Student: What is the target, and where does the binder sit?

Tutor: It is the flagellar assembly protein FliH from Planctomycetaceae, possibly just one domain. The site is a largely hydrophobic helical face, with a second helical stretch and the N-terminal loop alongside. All structures and binding effects here are computational predictions, with no experimental measurements behind them.

Student: The target sequence is: MIEVTIPLTLPIRKVVAVKAGASRPEWHRDEFARRGELVRQPMSRSRPASPSSAIDGELEQLHQQREVLARSLVEIQRVMHTTDERLNVLLGDVREATIELAHAIATKLVFEQIDSDRFPIENLVHEVLSRIHSRDATVVRLHPDDLALLQEFPVIRSAGDERALQYIADATLQRGDCKATAGEIKVVYELRHQIEEIRRQLLSTVSGHDETGP

The starting minibinder is: SVDKLLRLVESSGDPEGIQFVRKLFELLPRLASASPEEQREVLKDLAEQFEAAKKRFGINPSYFKFYLN

This is the structural model for those sequences.
């Protein structure tokens, strides 16, 4: 049930109406100048108008009609170019809207999981810990409700990861956030910031840059 | 970044949501490189996905509406 309009067919038929009158202003201006040249002395009997004179008038109109048709063809080419430019703008807008939709779907699904206590906080913490390459004892800060979930679904530690962990409930964090500190290393994961950063990165790769972002 | 978004959606455990997002990102490259006839087909598929997203996820498609008309 999508209506995508490609106006290429309609403007072409409209432009073929060669009665645009491009030669009419010239027709009105020049008719008196031509009569000035006709006043040159006819030596034989003057003739009001001959059949060949009428034919010459028709040939002149045919030449003018060809001229109008040529200008109409140029106008058609210009309209086709403008239509292509408008289509490219539309396709860019659709691409951006599609990215925004995918992002909106992802955002809605993630927060529904958080609101229903089904967000896999243990997987988030595992990923945060995997980014800390330190042997120091690590302090992990989570929202109190996420920490409660972690008690039911403990983080699975990577092989060889024997560092001491301390979990601290931090009510200043939002659900889905995680702050981990090991010595001088600090990793901050803010879910809402990550979601917005993904959106920015997706939209920036559409703007004509290569797909090979950092 | 597509991979990051897909991983985020995959963490939700909603196979229908995952499939929706995958479908959208499968259609985008075709839109950029398609012939005019294929572009029309891709746009039709995208509009169907936009309407389905409204029904499935309650996302208001009104801010996408002018792109499809």
């Amino acid at each position: 049930m999508i209506e995508v309009t490609i106006p290429l067919t309609l403007p072409i038929r409209k432009v073929v109406a060669v009665k645009a009158g491009a030669s009419r202003p010239e027709w009105h201006r020049d008719e008196f100048a031509r009569r000035g040249e006709l006043v040159r002395q006819p030596m034989s009997r003057s003739r009001p108008a001959s059949p060949s004179s009428a034919i010459d008038g028709e040939l002149e109109q045919l030449h003018q009609q060809r001229e109008v048709l040529a200008r109409s063809l140029v106008e058609i080419q210009r309209v086709m170019h403008t239509t292509d430019e408008r289509l490219n703008v539309l396709l860019g807008d659709v691409r951006e809207a599609t990215i925004e939709l995918a992002h909106a779907i992802a955002t809605k699904l993630v927060f529904e999981q958080i609101d229903s206590d089904r967000f896999p906080i243990e997987n988030l913490v595992h990923e945060v810990l995997s980014r800390i390459h330190s042997r120091d004892a690590t302090v992990v800060r989570l929202h109190p409700d996420d920490l409660a979930l972690l008690q039911e679904f403990p983080v699975i530690r990577s092989a060889g990861d024997e560092r001491a962990l301390q979990y601290i409930a931090d009510a200043t964090l939002q659900r889905g956030d995680c702050k981990a500190t090991a010595g001088e290393i600090k990793v901050v994961y803010e879910l809402r910031h990550q979601i917005e950063e993904i959106r920015r990165q997706l939209l920036s790769t559409v703007s004509g840059h290569d797909e090979t972002g950092p | 970044s597509v991979d990051k978004l897909l991983r985020l959606v995959e963490s939700s455990g909603d196979p229908e949501g995952i499939q929706f997002v995958r479908k959208l990102f499968e259609l985008l490259p075709r839109l950029a490189s398609a012939s005019p006839e294929e572009q029309r087909e891709v746009l039709k598929d995208l509009a169907e996905q936009f309407e389905a997203a409204k029904k499935r996820f309650g996302i208001n498609p009104s801010y996408f509406k002018f792109y499809l008309n």

How do I tell their residues apart?

Tutor: The binder has 69 residues, so higher numbers, such as the site's L90 to Q113 and I195 to L202, belong to the target. Lower numbers are the binder's unless I say otherwise.

Student: The first variant has A32E and Y67P. A32, in helix 2, has no steady target contact, and the loop residue Y67 grazes L90. What happens?

Tutor: It ranks better than the start and becomes the running best. E32 forms a salt bridge with R95, and P67 settles against L90. Charge pairing or closer packing could explain the gain, but the mutations arrive together.

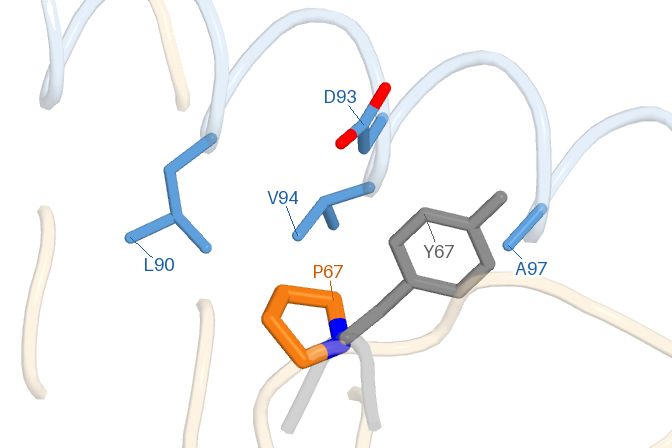
Y67P near target L90, D93, V94 and A97, with the old side chain gray, the new one orange and target residues blue. Here and below, any dashes link polar atoms that lie close in one sampled model; the description keeps to bonds found in a majority of the models.

Student: What about adding S12T and K65P? S12, in helix 1, touches L109 and Q113, with a backbone hydrogen bond to Q113. K65, in a loop, brushes D93 and A97.

Tutor: The pair is predicted to boost binding, so this becomes the running best, carrying all four mutations. The pose shifts: T12 keeps the serine's contacts and reaches V110, while P65 meets V94. Threonine's extra methyl and proline's ring plausibly suit these nonpolar neighbors.

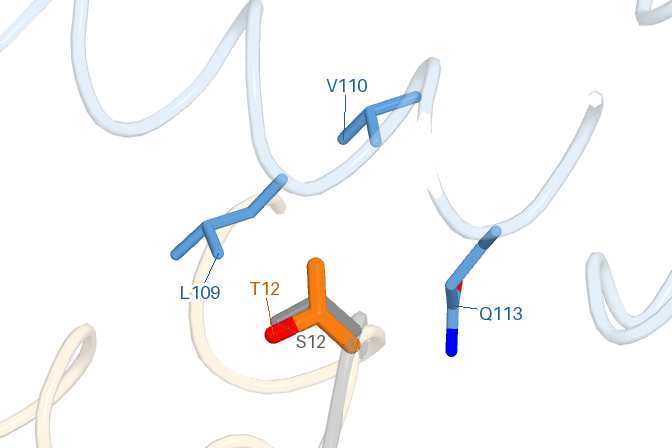
S12T beside target L109, V110 and Q113.

Student: And K44R with I59F? K44, in helix 3, has no lasting contact, while the loop's I59 lies against L101, A104, I105 and K108.

Tutor: The ranking is about the same, so neither is kept. R44 stays unengaged and F59 has the isoleucine's partners, suggesting the ring adds little. F57 loses its backbone hydrogen bond to K108.

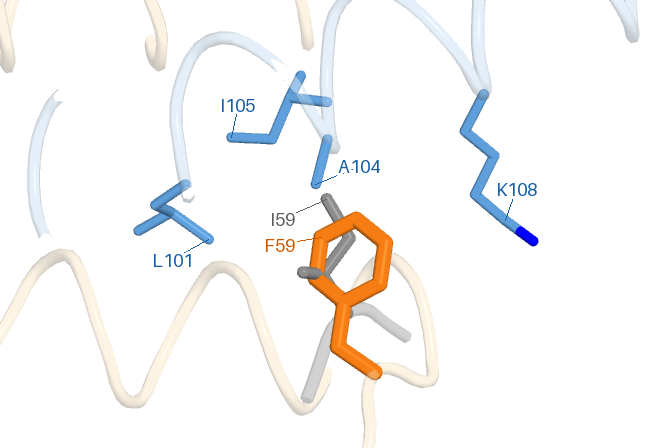
I59F among target L101, A104, I105 and K108.

Student: Suppose I59F comes with K4E instead, where helix 1's K4 rests on I198?

Tutor: The calculation neither favors nor disfavors it, and the running best stands. In a shifted pose, F59 keeps the same neighbors and E4 still touches I198. That contact probably uses the side chain's carbons, whatever its charge.

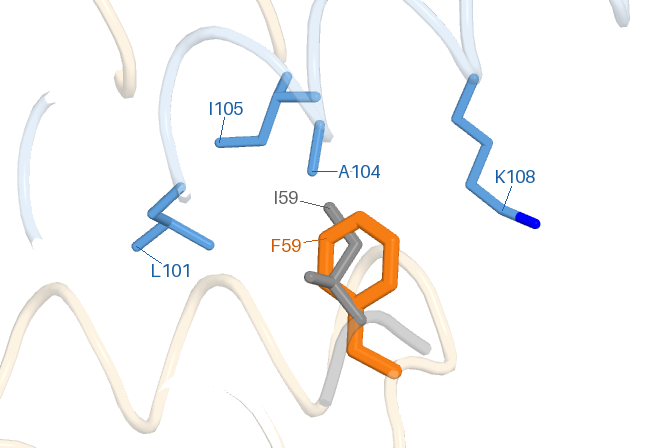
I59F with target L101, A104, I105 and K108, the old binder overlaid on the new pose.

Student: How do L24A and Q39F fare? L24, in helix 2, covers T98, L101 and A102, and Q39, in helix 3, skims L91.

Tutor: They are expected neither to help nor to hurt, and are dropped. A24 hardly reaches T98, but F39 meets L87, L90 and L91. As the pose moves, F20 picks up L101 and A102, perhaps offsetting the missing leucine.

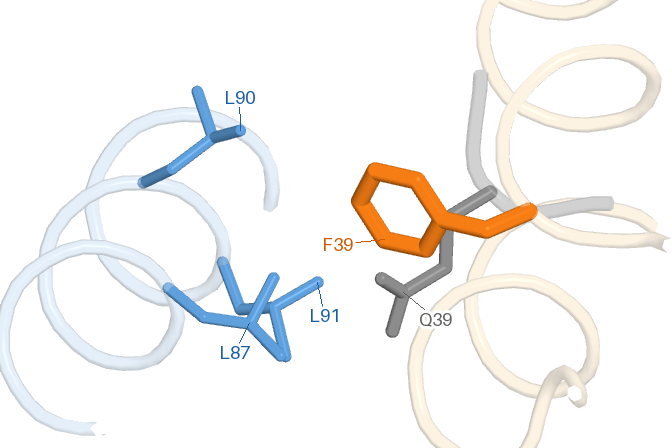
Q39F beside target L87, L90 and L91.

Student: What of V9Y and D14F? V9, in helix 1, sits on A106, and D14, in the following loop, touches L109.

Tutor: This variant is much less likely to bind, by the model. Y9 still touches A106 and F14 adds Q113, but the pose shifts, L5 loses A102 and H103, and T12 loses L109. The rings may push helix 1 out of place, though either could be responsible.

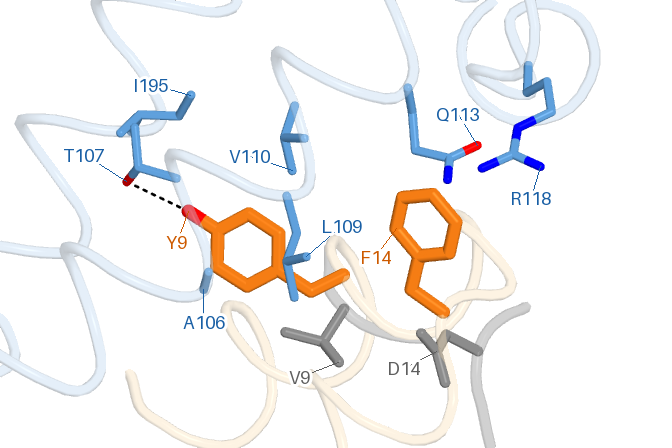
V9Y and D14F near target A106, L109, V110 and Q113.

Student: Now take L24A with F50H. Besides L24's patch, this involves F50 in helix 3, which contacts A97, T98 and L101.

Tutor: It ranks level with the running best, which stays. The pose shifts, and F20 again covers L101 and A102 as A24 loses them. H50 retains the phenylalanine's partners and hydrogen-bonds to T98, so another flat ring seems acceptable.

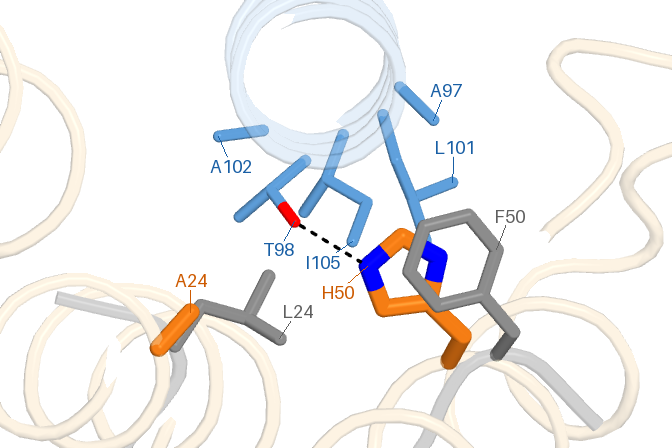
F50H and L24A facing target A97, T98, L101, A102 and I105.

Student: And L28D with P65F? L28, in helix 2, lies against R95 and T98, and P65 against V94.

Tutor: The calculation strongly disfavors them. D28 forms a salt bridge with R95 but loses T98, F65 has no steady contact, and the pose moves. The charge pair apparently cannot make up for lost packing or a looser loop.

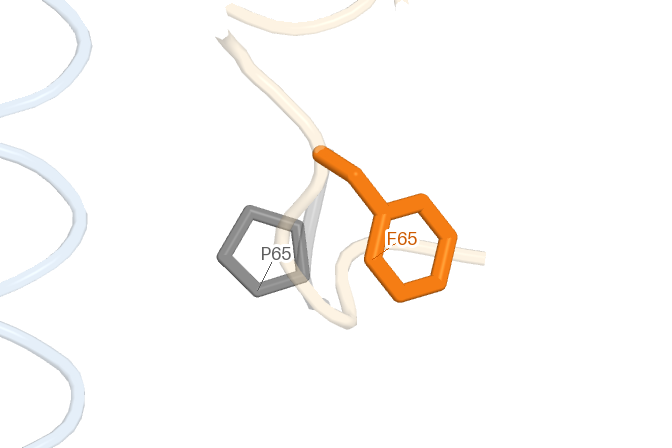
P65F, with the old binder overlaid on the new pose and no target residue close enough to draw.

Student: What if F50H, at the A97, T98 and L101 patch, accompanies F57L? F57, in helix 3, touches I105, K108 and L109, with a backbone hydrogen bond to K108.

Tutor: Predicted binding is essentially unchanged, so neither carries forward. H50 holds the patch, this time without a hydrogen bond. L57 packs only against I105 but keeps the backbone bond, so the ring's wider reach looks dispensable.

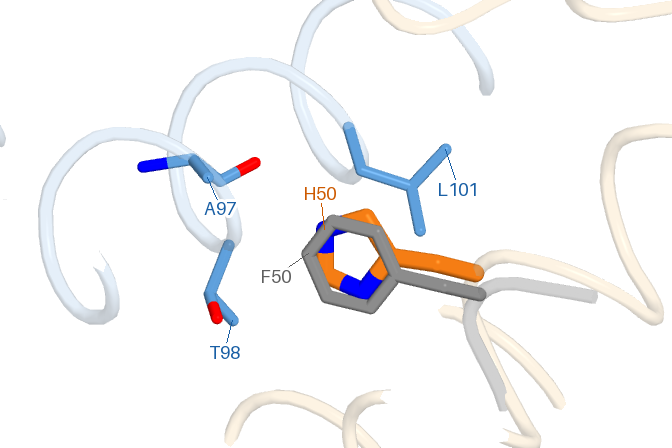
F50H against target A97, T98 and L101.

Student: How about F50D at that patch, with F64W, where the loop's F64 now touches V94?

Tutor: That is predicted to diminish binding. The pose shifts and W64 stays on V94, but D50 retains only L101. A short, charged side chain probably covers this mostly nonpolar surface poorly, although tryptophan may share the blame.

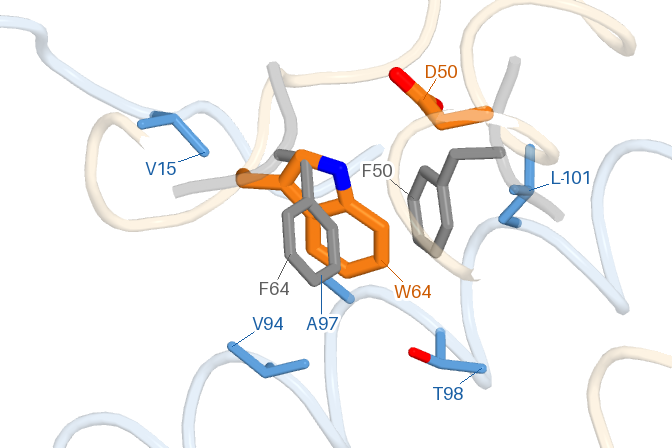
F64W and F50D near target V94, A97, T98 and L101.

Student: Consider D3H and E32I. D3, in helix 1, makes no steady contact, and E32 has its salt bridge with R95.

Tutor: By the model, it is about as likely to bind, and the running best remains. H3 makes no steady contact either, and I32 leans on R95 in a shifted pose. The salt bridge therefore seems optional, which cautions against crediting it for the first gain.

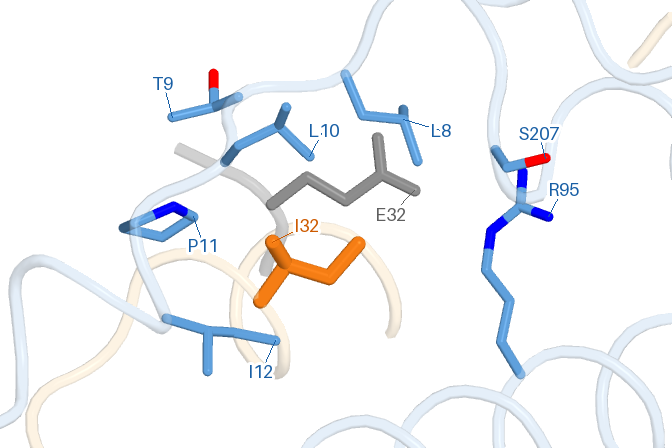
E32I with target R95 and the target's L8 to I12 stretch.

Student: What about L5I with F57L? L5, in helix 1, nestles among A102, H103, A106, I198 and L202, while F57 spans I105, K108 and L109.

Tutor: The ranking hardly moves, and both are set aside. I5 keeps everything except H103, and L57 again holds I105 and the backbone bond to K108. A similarly sized aliphatic residue appears to fit position 5.

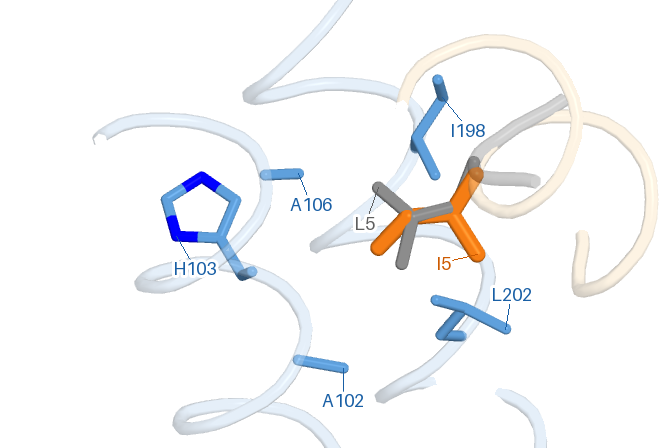
L5I among target A102, H103, A106, I198 and L202.

Student: And L28H with F50L, replacing the leucine on R95 and T98 and the ring on A97, T98 and L101?

Tutor: These are expected to hurt greatly. H28 touches only R95, L50 scarcely reaches L101, and P65 loses V94 as the pose shifts. Both positions let go of T98, so uncovering the middle of the site is a plausible cause.

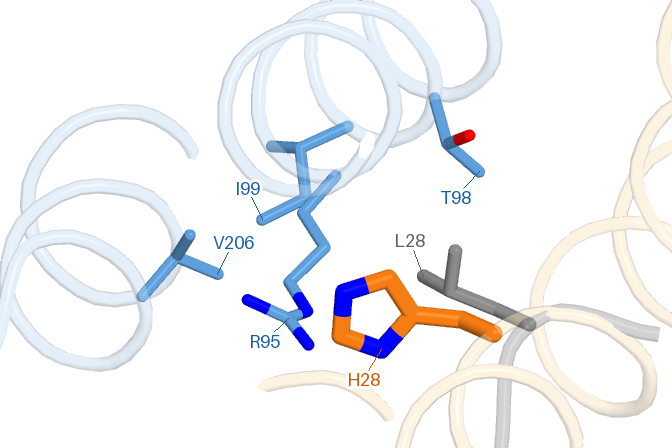
L28H near target R95, T98, I99 and V206.

Student: What do L5W and F66Y do? L5 sits between the target's A102 and L202 stretches, and the loop's F66 touches L90.

Tutor: The variant ranks far worse. W5 keeps the leucine's partners and Y66 adds L87, so their contacts alone don't explain it. The pose shifts, with V2 leaving L202 and K4 leaving I198, which suggests tryptophan may be too bulky here.

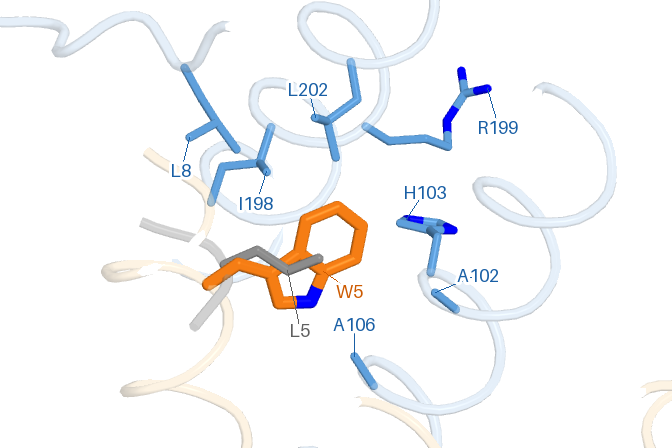
L5W among target A102, H103, A106, I198 and L202.

Student: How does I59F do with S62D? I59 contacts L101, A104, I105 and K108, and the loop's S62 lightly brushes the target's I2 and V4.

Tutor: The calculation shows no real preference, so the running best holds. F59 keeps those partners and D62 has no steady contact. In the shifted pose, F64 gains E100, L101 and A104 while L5 and F25 lose L202, perhaps an even trade.

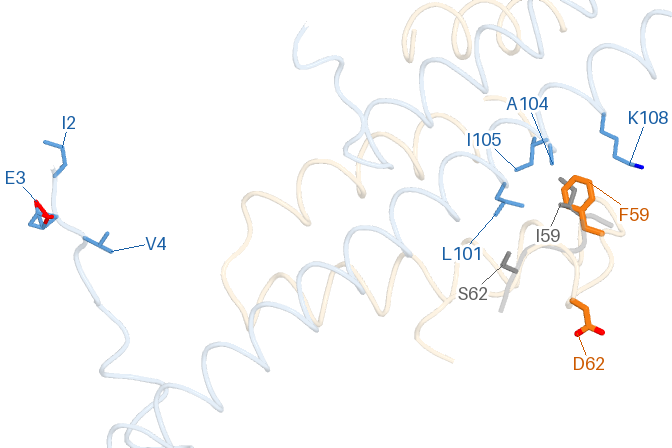
I59F and S62D with target I2, E3, V4, L101, A104, I105 and K108.

Student: Which design is best overall?

Tutor: The second variant, with S12T, A32E, K65P and Y67P. It ranks better than the start, and its interface is confidently predicted.

Its sequence is: SVDKLLRLVESTGDPEGIQFVRKLFELLPRLESASPEEQREVLKDLAEQFEAAKKRFGINPSYFPFPLN

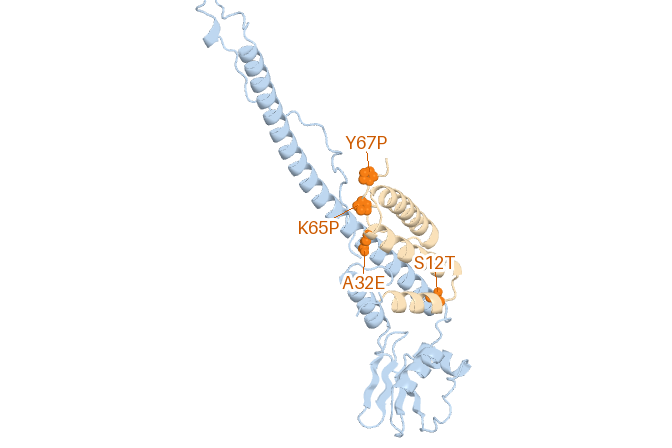
The whole final complex, with the target pale blue, the binder pale orange and side chains that differ from the start as orange spheres.

Student: So what does this target want from a binder?

Tutor: The predictions favor close, mostly nonpolar coverage of the face from L90 to Q113. They favor leucine or isoleucine at binder position 5, bridging A102 and A106 to I198 and L202, leucine at 28 over R95 and T98, and a flat ring, phenylalanine or histidine, at 50 over A97, T98 and L101. Threonine at 12, glutamate at 32 and prolines at 65 and 67 come with the predicted gains, though only in pairs.

There is latitude elsewhere: 32 accepts isoleucine, 57 leucine and 59 phenylalanine, and 24 can shrink to alanine, seemingly because F20 fills in.

The calculations disfavor variants with bulky rings at 5 or at 9 and 14, aspartate or histidine at 28, aspartate or leucine at 50, or phenylalanine at 65. Those are paired changes too, so individual blame is uncertain, but the pattern argues against crowding helix 1 or uncovering T98.